Designing a nanobody against the VlmS carrier domain

The target is the carrier domain of the nonribosomal peptide synthetase VlmS from Lecanicillium sp.

Target sequence: APRTTMEKKLRDLFAATLQLTPDNFGINDSFFRLGGDSVAAMKMTAAARALDLPLSVVDIFRFPILADLAEATELKC

Starting nanobody, numbered sequentially along the chain: EVQLVESGGRLVRTGGSLRLSCAASGSLSRLKIVGWFRQAPGKEREVVALINVRDGSTWHADFVKGRFTISRDNAKNTVYLQMNSLKPEDTAVYYCAAVENLKDLSYWGQGTQVTVSS

All structures and binding outcomes here are computed predictions, not measurements.

1. Q: The binder's Ile33 and Val99 pack against target Phe32 and Phe61, and its Asp104 touches target Ser30, Phe32 and Arg33. In the model, do Ile33 to Leu, Val99 to Trp and Asp104 to Gly tighten or loosen the complex? A: They loosen it greatly, so the starting design remains the incumbent. No reliable pose emerges. Tryptophan may crowd the target's rings, though its effect is not isolated.

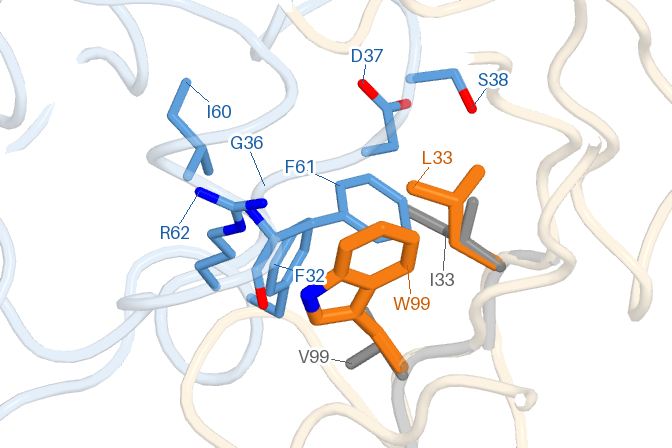
Ile33 to Leu and Val99 to Trp overlaid on the earlier pose, with old side chains gray, new ones orange and target residues, including Phe32 and Phe61, blue. In every panel, a dashed line is a polar contact in that particular model; the text counts only contacts that most of the models share.

2. Q: The binder's Lys32 hydrogen-bonds to the backbone of target Phe32, while its Ala98, beside Val99, has no steady contact. Is a colleague right to expect weaker binding from Lys32 to Arg, Ala98 to Leu and Val99 to Leu? A: Yes, predicted binding is far weaker, with no dependable pose. Leucine branches farther from the backbone than valine and may fit the rings poorly.

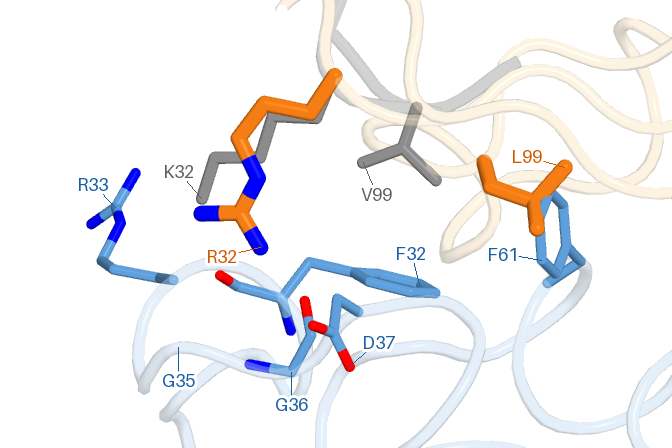
Val99 to Leu and Lys32 to Arg overlaid on the earlier pose, near target Phe32 and Phe61.

3. Q: In CDR2, Leu50 rests on target Ser38 and Phe61, and binder Asn52 hydrogen-bonds to that serine. Would Leu50 to Gln, Asn52 to Asp and Val99 to Leu improve on the incumbent? A: No, a large predicted setback. The pose is uncertain, but lost hydrophobic packing and a negative charge near target Asp37 are plausible costs.

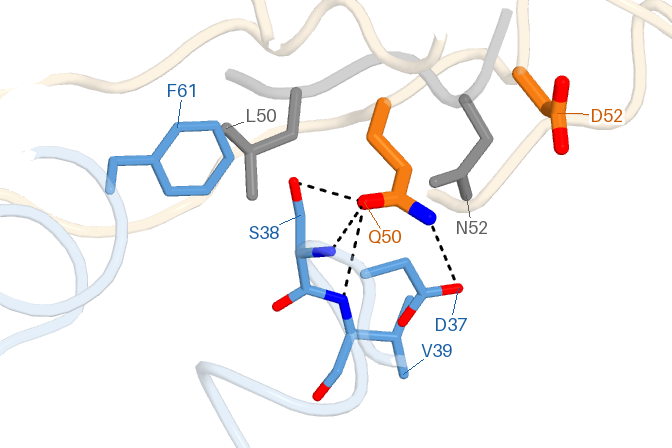
Leu50 to Gln and Asn52 to Asp beside target Asp37, Ser38 and Phe61.

4. Q: In CDR3, Asp104 bonds through its backbone to target Ser30 and leans on target Phe32 and Arg33; binder Leu105 has no steady partner. Do Asp104 to Val and Leu105 to Glu tighten or loosen the modelled complex? A: Neither, and the incumbent stays. Val104 packs against target Ser30 and Arg33, Glu105 stays free, and binder Lys32 gains a bond to the backbone of target Gly36. Gains may offset losses.

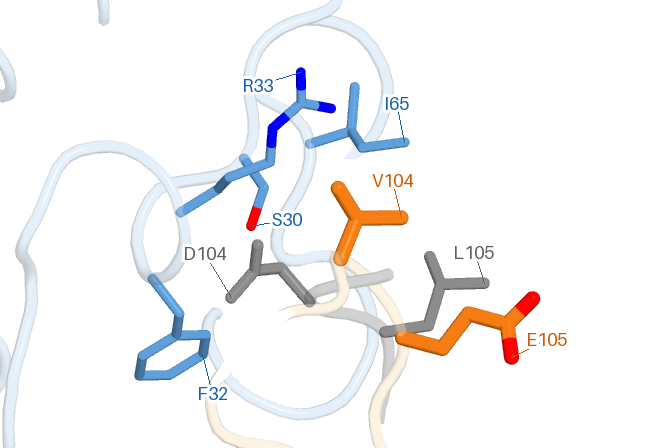
Asp104 to Val and Leu105 to Glu with target Ser30, Phe32 and Arg33.

5. Q: Binder Ile33 and Val99 share the target's two phenylalanines, and Ile33 also touches target Asp37. Does a mutant with Ile33 to Leu and Val99 to Pro bind more poorly, as a colleague thinks? A: Yes, far more poorly in the prediction, which finds no convincing pose. Both substitutions remove a beta-branched side chain, and proline may also distort CDR3.

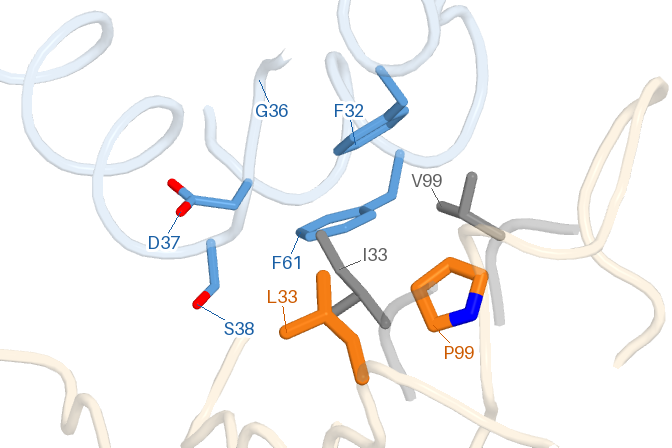
Ile33 to Leu and Val99 to Pro near target Phe32, Asp37 and Phe61.

6. Q: Binder Leu50 and Asn52 both meet target Ser38. Would adopting Leu50 to Asn and Asn52 to Tyr be an improvement? A: No, the model predicts a setback and cannot place the binder confidently. Asparagine probably covers target Phe61 less well than leucine, and tyrosine may be too long to bond with the serine.

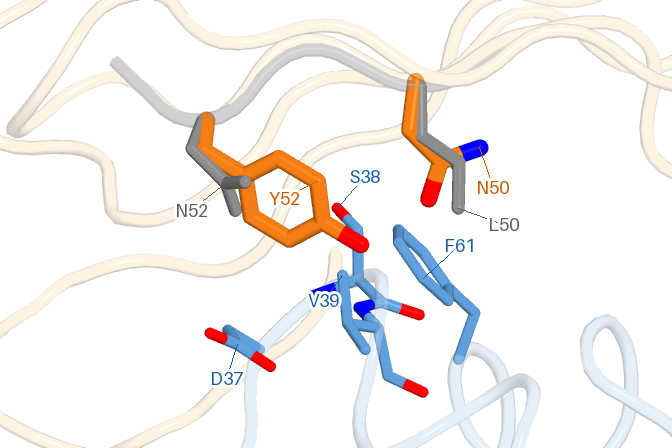
Asn52 to Tyr and Leu50 to Asn overlaid on the earlier pose, by target Ser38 and Phe61.

7. Q: Binder Lys32 bonds to the target backbone, Ile33 touches target Phe32, Asp37 and Phe61, and binder Ser57 has no steady contact. Do Lys32 to Arg, Ile33 to Asp and Ser57 to Thr tighten or loosen the computed complex? A: They loosen it. The pose is unresolved, but target Asp37 may repel the new aspartate.

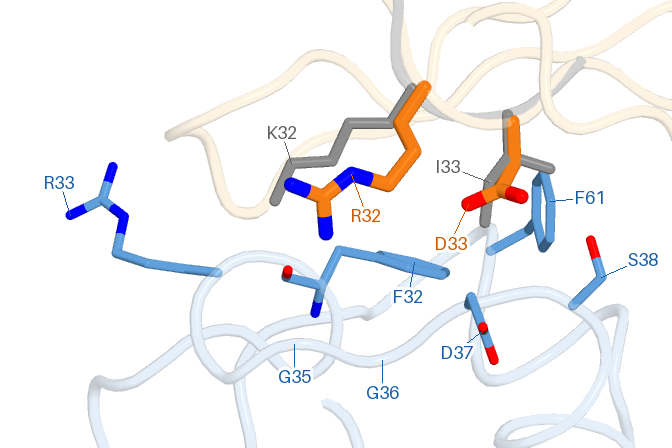
Ile33 to Asp and Lys32 to Arg overlaid on the earlier pose, near target Phe32 and Asp37.

8. Q: Binder Ile33 and Val99 lie against the target's rings, while Leu102 makes no lasting contact. A colleague expects Ile33 to Thr, Val99 to Ile and Leu102 to Arg to weaken binding; does the model agree? A: No, predicted binding is comparable, and the incumbent stays. Thr33 and Ile99 keep both ring contacts, which may explain the tolerance. Thr33 adds a hydrogen bond to target Ser38, and the binder's Arg102 backbone bonds to target Arg33.

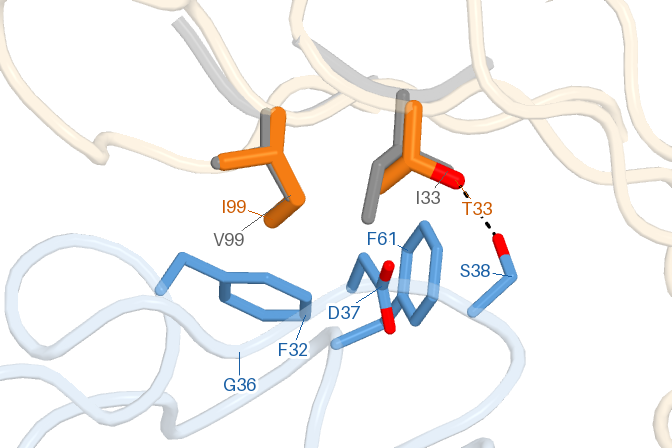
Ile33 to Thr and Val99 to Ile with target Phe32, Ser38 and Phe61.

9. Q: Unlike the ring-contacting Ile33 and Val99, binder Lys103 has no steady partner. Would Ile33 to Ser, Val99 to Ile and Lys103 to Gly improve the design? A: Yes, a large predicted improvement, and this mutant becomes the incumbent. Ser33 hydrogen-bonds to target Ser38, Ile99 covers both rings, and the Gly103 backbone bonds to target Ser30. Binder Lys32, Phe37 and Leu50 gain contacts, while Asp104 loses packing. A smaller residue 33 and a more flexible CDR3 may let the surfaces settle together, though no substitution earns the credit alone.

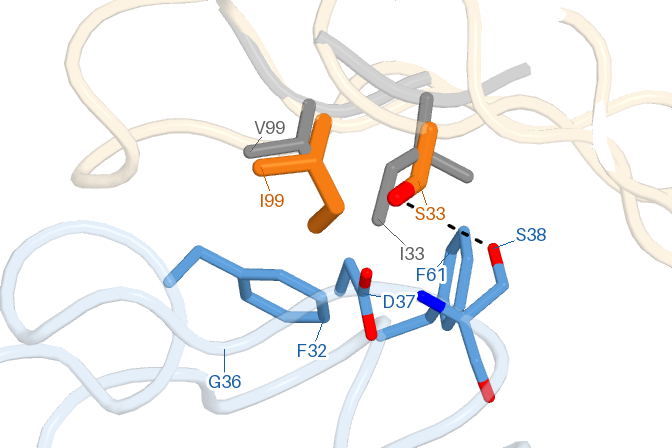
Ile33 to Ser and Val99 to Ile with target Phe32, Ser38 and Phe61.

10. Q: Binder Lys32 now bonds to the backbones of target Phe32 and Gly36, while binder Gly35 and Ala98 graze target Phe61. Do Lys32 to Phe, Gly35 to Ala and Ala98 to Ser tighten or loosen the modelled complex? A: They loosen it greatly. The new phenylalanine packs against target Phe32, Gly36 and Asp37, but the hydrogen bonds disappear, probably at a cost. Ala35 meets target Phe61 as binder Ser33 leaves it, suggesting crowding.

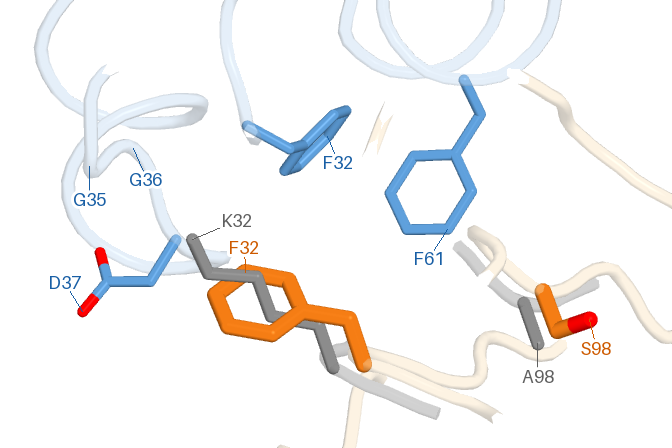
Lys32 to Phe and Ala98 to Ser near target Phe32, Gly36 and Phe61.

11. Q: Binder Ile99 touches both target rings, and Ser106 hydrogen-bonds to the backbone of target Phe61. Is a colleague correct that Ile99 to Met and Ser106 to Trp weaken binding? A: Yes, predicted binding falls sharply, leaving no trustworthy pose. Flexible methionine may pack less snugly, and tryptophan puts bulk where a small hydroxyl fits.

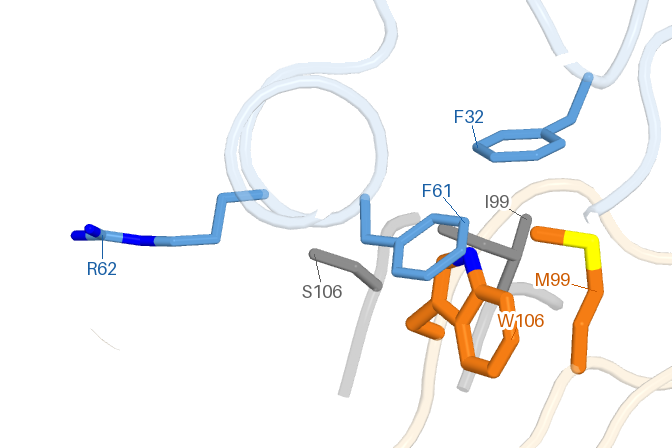
Ser106 to Trp and Ile99 to Met beside target Phe32, Phe61 and Arg62.

12. Q: Binder Ile51 skims target Ser38, binder Asn52 hydrogen-bonds to target Asp37 and Ser38, and binder Asp104 forms a salt bridge with target Arg33. Would Ile51 to Gln, Asn52 to Ile and Asp104 to Glu be a step forward? A: No, a large predicted setback. Glu104 keeps the bridge and Gln51 stays marginal, but Ile52 merely rests on target Asp37. Its lost hydrogen bonds are the likeliest cause.

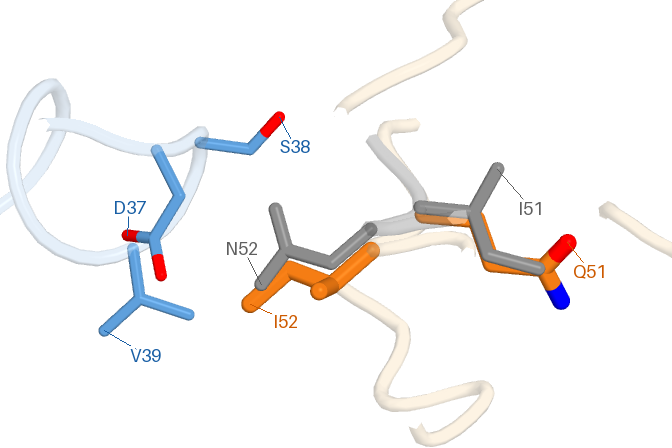
Asn52 to Ile and Ile51 to Gln by target Asp37, Ser38 and Val39.

13. Q: Binder Lys32 holds the target backbone at Phe32 and Gly36, and binder Trp59 lies on target Met42. In the model, do Lys32 to Arg and Trp59 to Ile tighten or loosen the complex? A: They tighten it, and both are carried forward. Arg32 bonds to and packs against target Phe32, giving up Gly36. Ile59 reaches target Ser38, Val39 and Met42, and binder Val47 replaces Leu50 against that methionine. Isoleucine may follow this helix better than a broad ring.

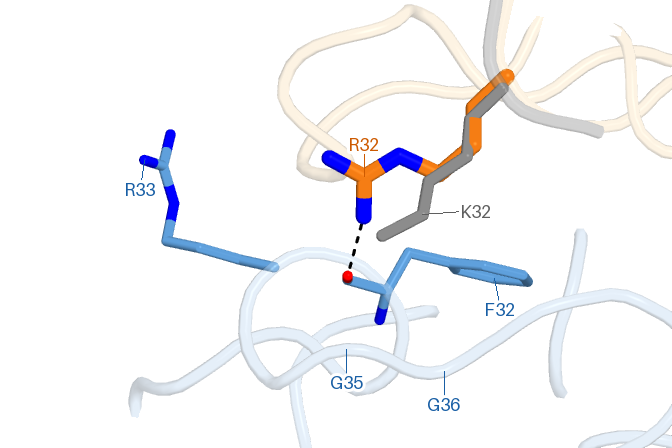
Lys32 to Arg with target Phe32, Arg33 and Gly36.

14. Q: Binder Leu50 sits against target Ser38, Val57 and Phe61; binder Leu102 brushes target Arg33, which pairs with binder Asp104. Do Leu50 to Arg, Leu102 to Tyr and Asp104 to Tyr weaken binding, as a colleague suspects? A: Yes, predicted binding is far poorer, without a settled pose. Burying a charge among hydrophobic residues and removing the salt bridge could both contribute.

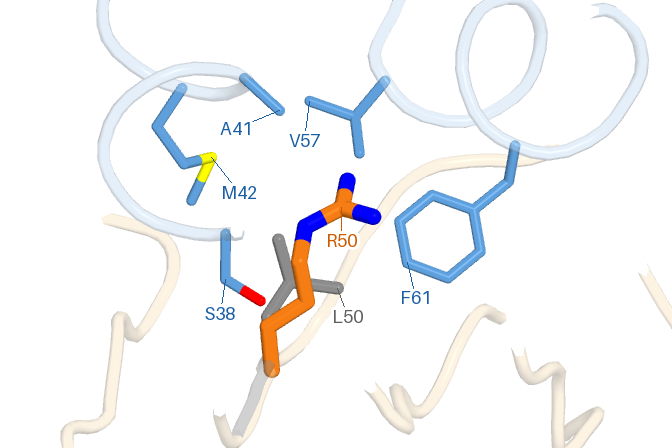
Leu50 to Arg overlaid on the earlier pose, among target Ser38, Met42, Val57 and Phe61.

15. Q: Binder Ala98 scarcely reaches target Phe61, while Ile99 covers both rings. Would Ala98 to Leu and Ile99 to Gln improve on the incumbent? A: No, a large setback is predicted. Leu98 remains peripheral, Gln99 loses target Phe61, and binder Ile59 and Gly103 also shed contacts. A polar amide probably suits this aromatic patch poorly.

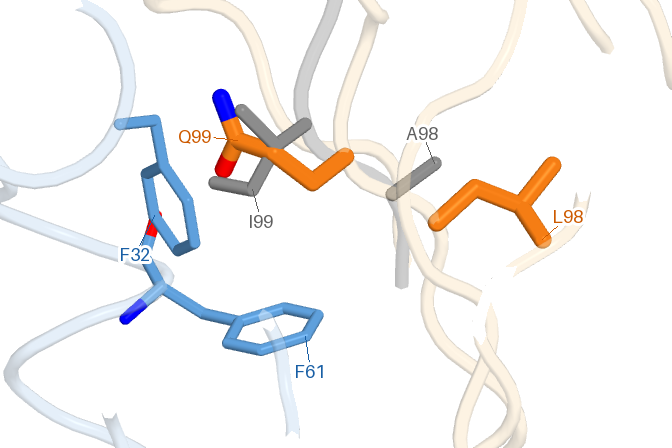
Ile99 to Gln and Ala98 to Leu beside target Phe32 and Phe61.

16. Q: Binder Ser33, Leu50 and Ile59 all contact target Ser38, the first through a hydrogen bond. Do Ser33 to Tyr, Leu50 to Asn and Ile59 to Leu tighten or loosen the computed complex? A: They loosen it greatly. Tyr33 trades that bond for one to the backbone of target Gly36 and added packing, while Leu59 preserves the old contacts. Asn50 loses target Val57 and Phe61, probably weakening the hydrophobic centre.

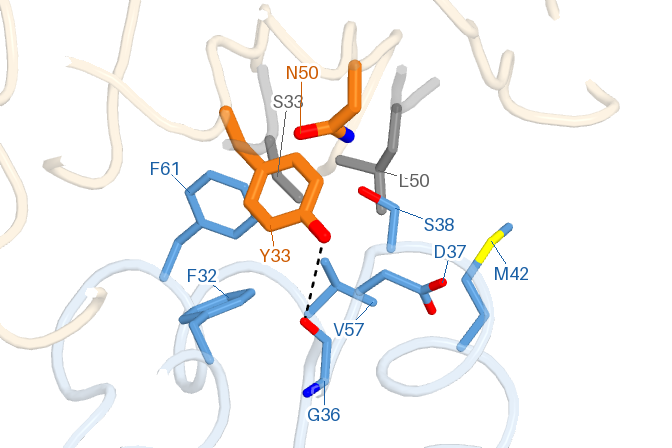
Ser33 to Tyr and Leu50 to Asn near target Gly36, Ser38, Val57 and Phe61.

17. Q: Binder Ser57 has no steady contact, and Leu102 only brushes target Arg33. Is a colleague right that Ser57 to Thr and Leu102 to Arg make a weaker binder? A: No, predicted binding is stronger, and both substitutions are kept. Thr57 just grazes target Val39, as Arg102 does target Arg33. These faint contacts do not explain the gain.

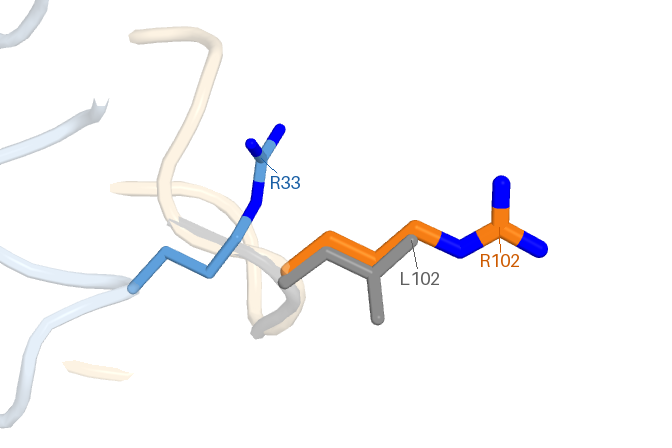
Leu102 to Arg beside target Arg33.

18. Q: Binder Leu50 contacts target Ser38, Val57 and Phe61, and binder Ile59 contacts target Ser38, Val39 and Met42. Would Leu50 to Ile and Ile59 to Asp be an improvement? A: No, a large predicted setback. Ile50 loses target Val57, Asp59 retains only target Met42, and binder Ser33 and Asn52 each lose a bond to target Ser38. Altered shape and added charge may both disturb the fit.

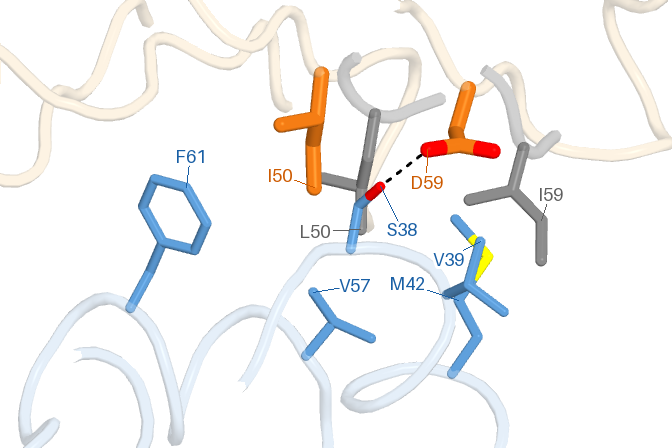
Leu50 to Ile and Ile59 to Asp with target Ser38, Val39, Met42 and Val57.

The best design is mutant 17, predicted to bind far better than the start. It carries Lys32 to Arg, Ile33 to Ser, Ser57 to Thr, Trp59 to Ile, Val99 to Ile, Leu102 to Arg and Lys103 to Gly, and its interface is modelled with confidence.

Final sequence: EVQLVESGGRLVRTGGSLRLSCAASGSLSRLRSVGWFRQAPGKEREVVALINVRDGTTIHADFVKGRFTISRDNAKNTVYLQMNSLKPEDTAVYYCAAIENRGDLSYWGQGTQVTVSS

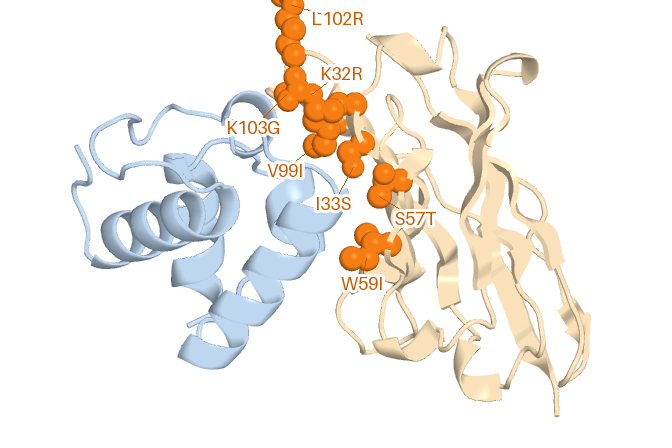
The final complex, with the target pale blue, the binder pale orange and side chains that differ from the start as orange spheres.

The predictions favor a hydrophobic cover over target Phe32, Val57, Val58 and Phe61, supplied by binder Leu50, a beta-branched residue such as isoleucine at 99, and framework Phe37, Val47 and Trp108. An aliphatic side chain at binder position 59 appears to suit target Val39 and Met42.

Around that centre, they favor well-placed polar groups: binder Ser33 and Asn52 for target Ser38, and arginine or lysine at 32 and serine at 106 for the target backbone. Binder Gly103 and Asp104 engage target Ser30 and Arg33, although Asp104 seems replaceable.

Because substitutions come in groups, the warnings are inferences. In the binder, the predictions argue against replacing Leu50 or Asn52, losing beta-branching at 99, putting aspartate at 33 or 59, and introducing aromatic bulk at 32, 33 or 106.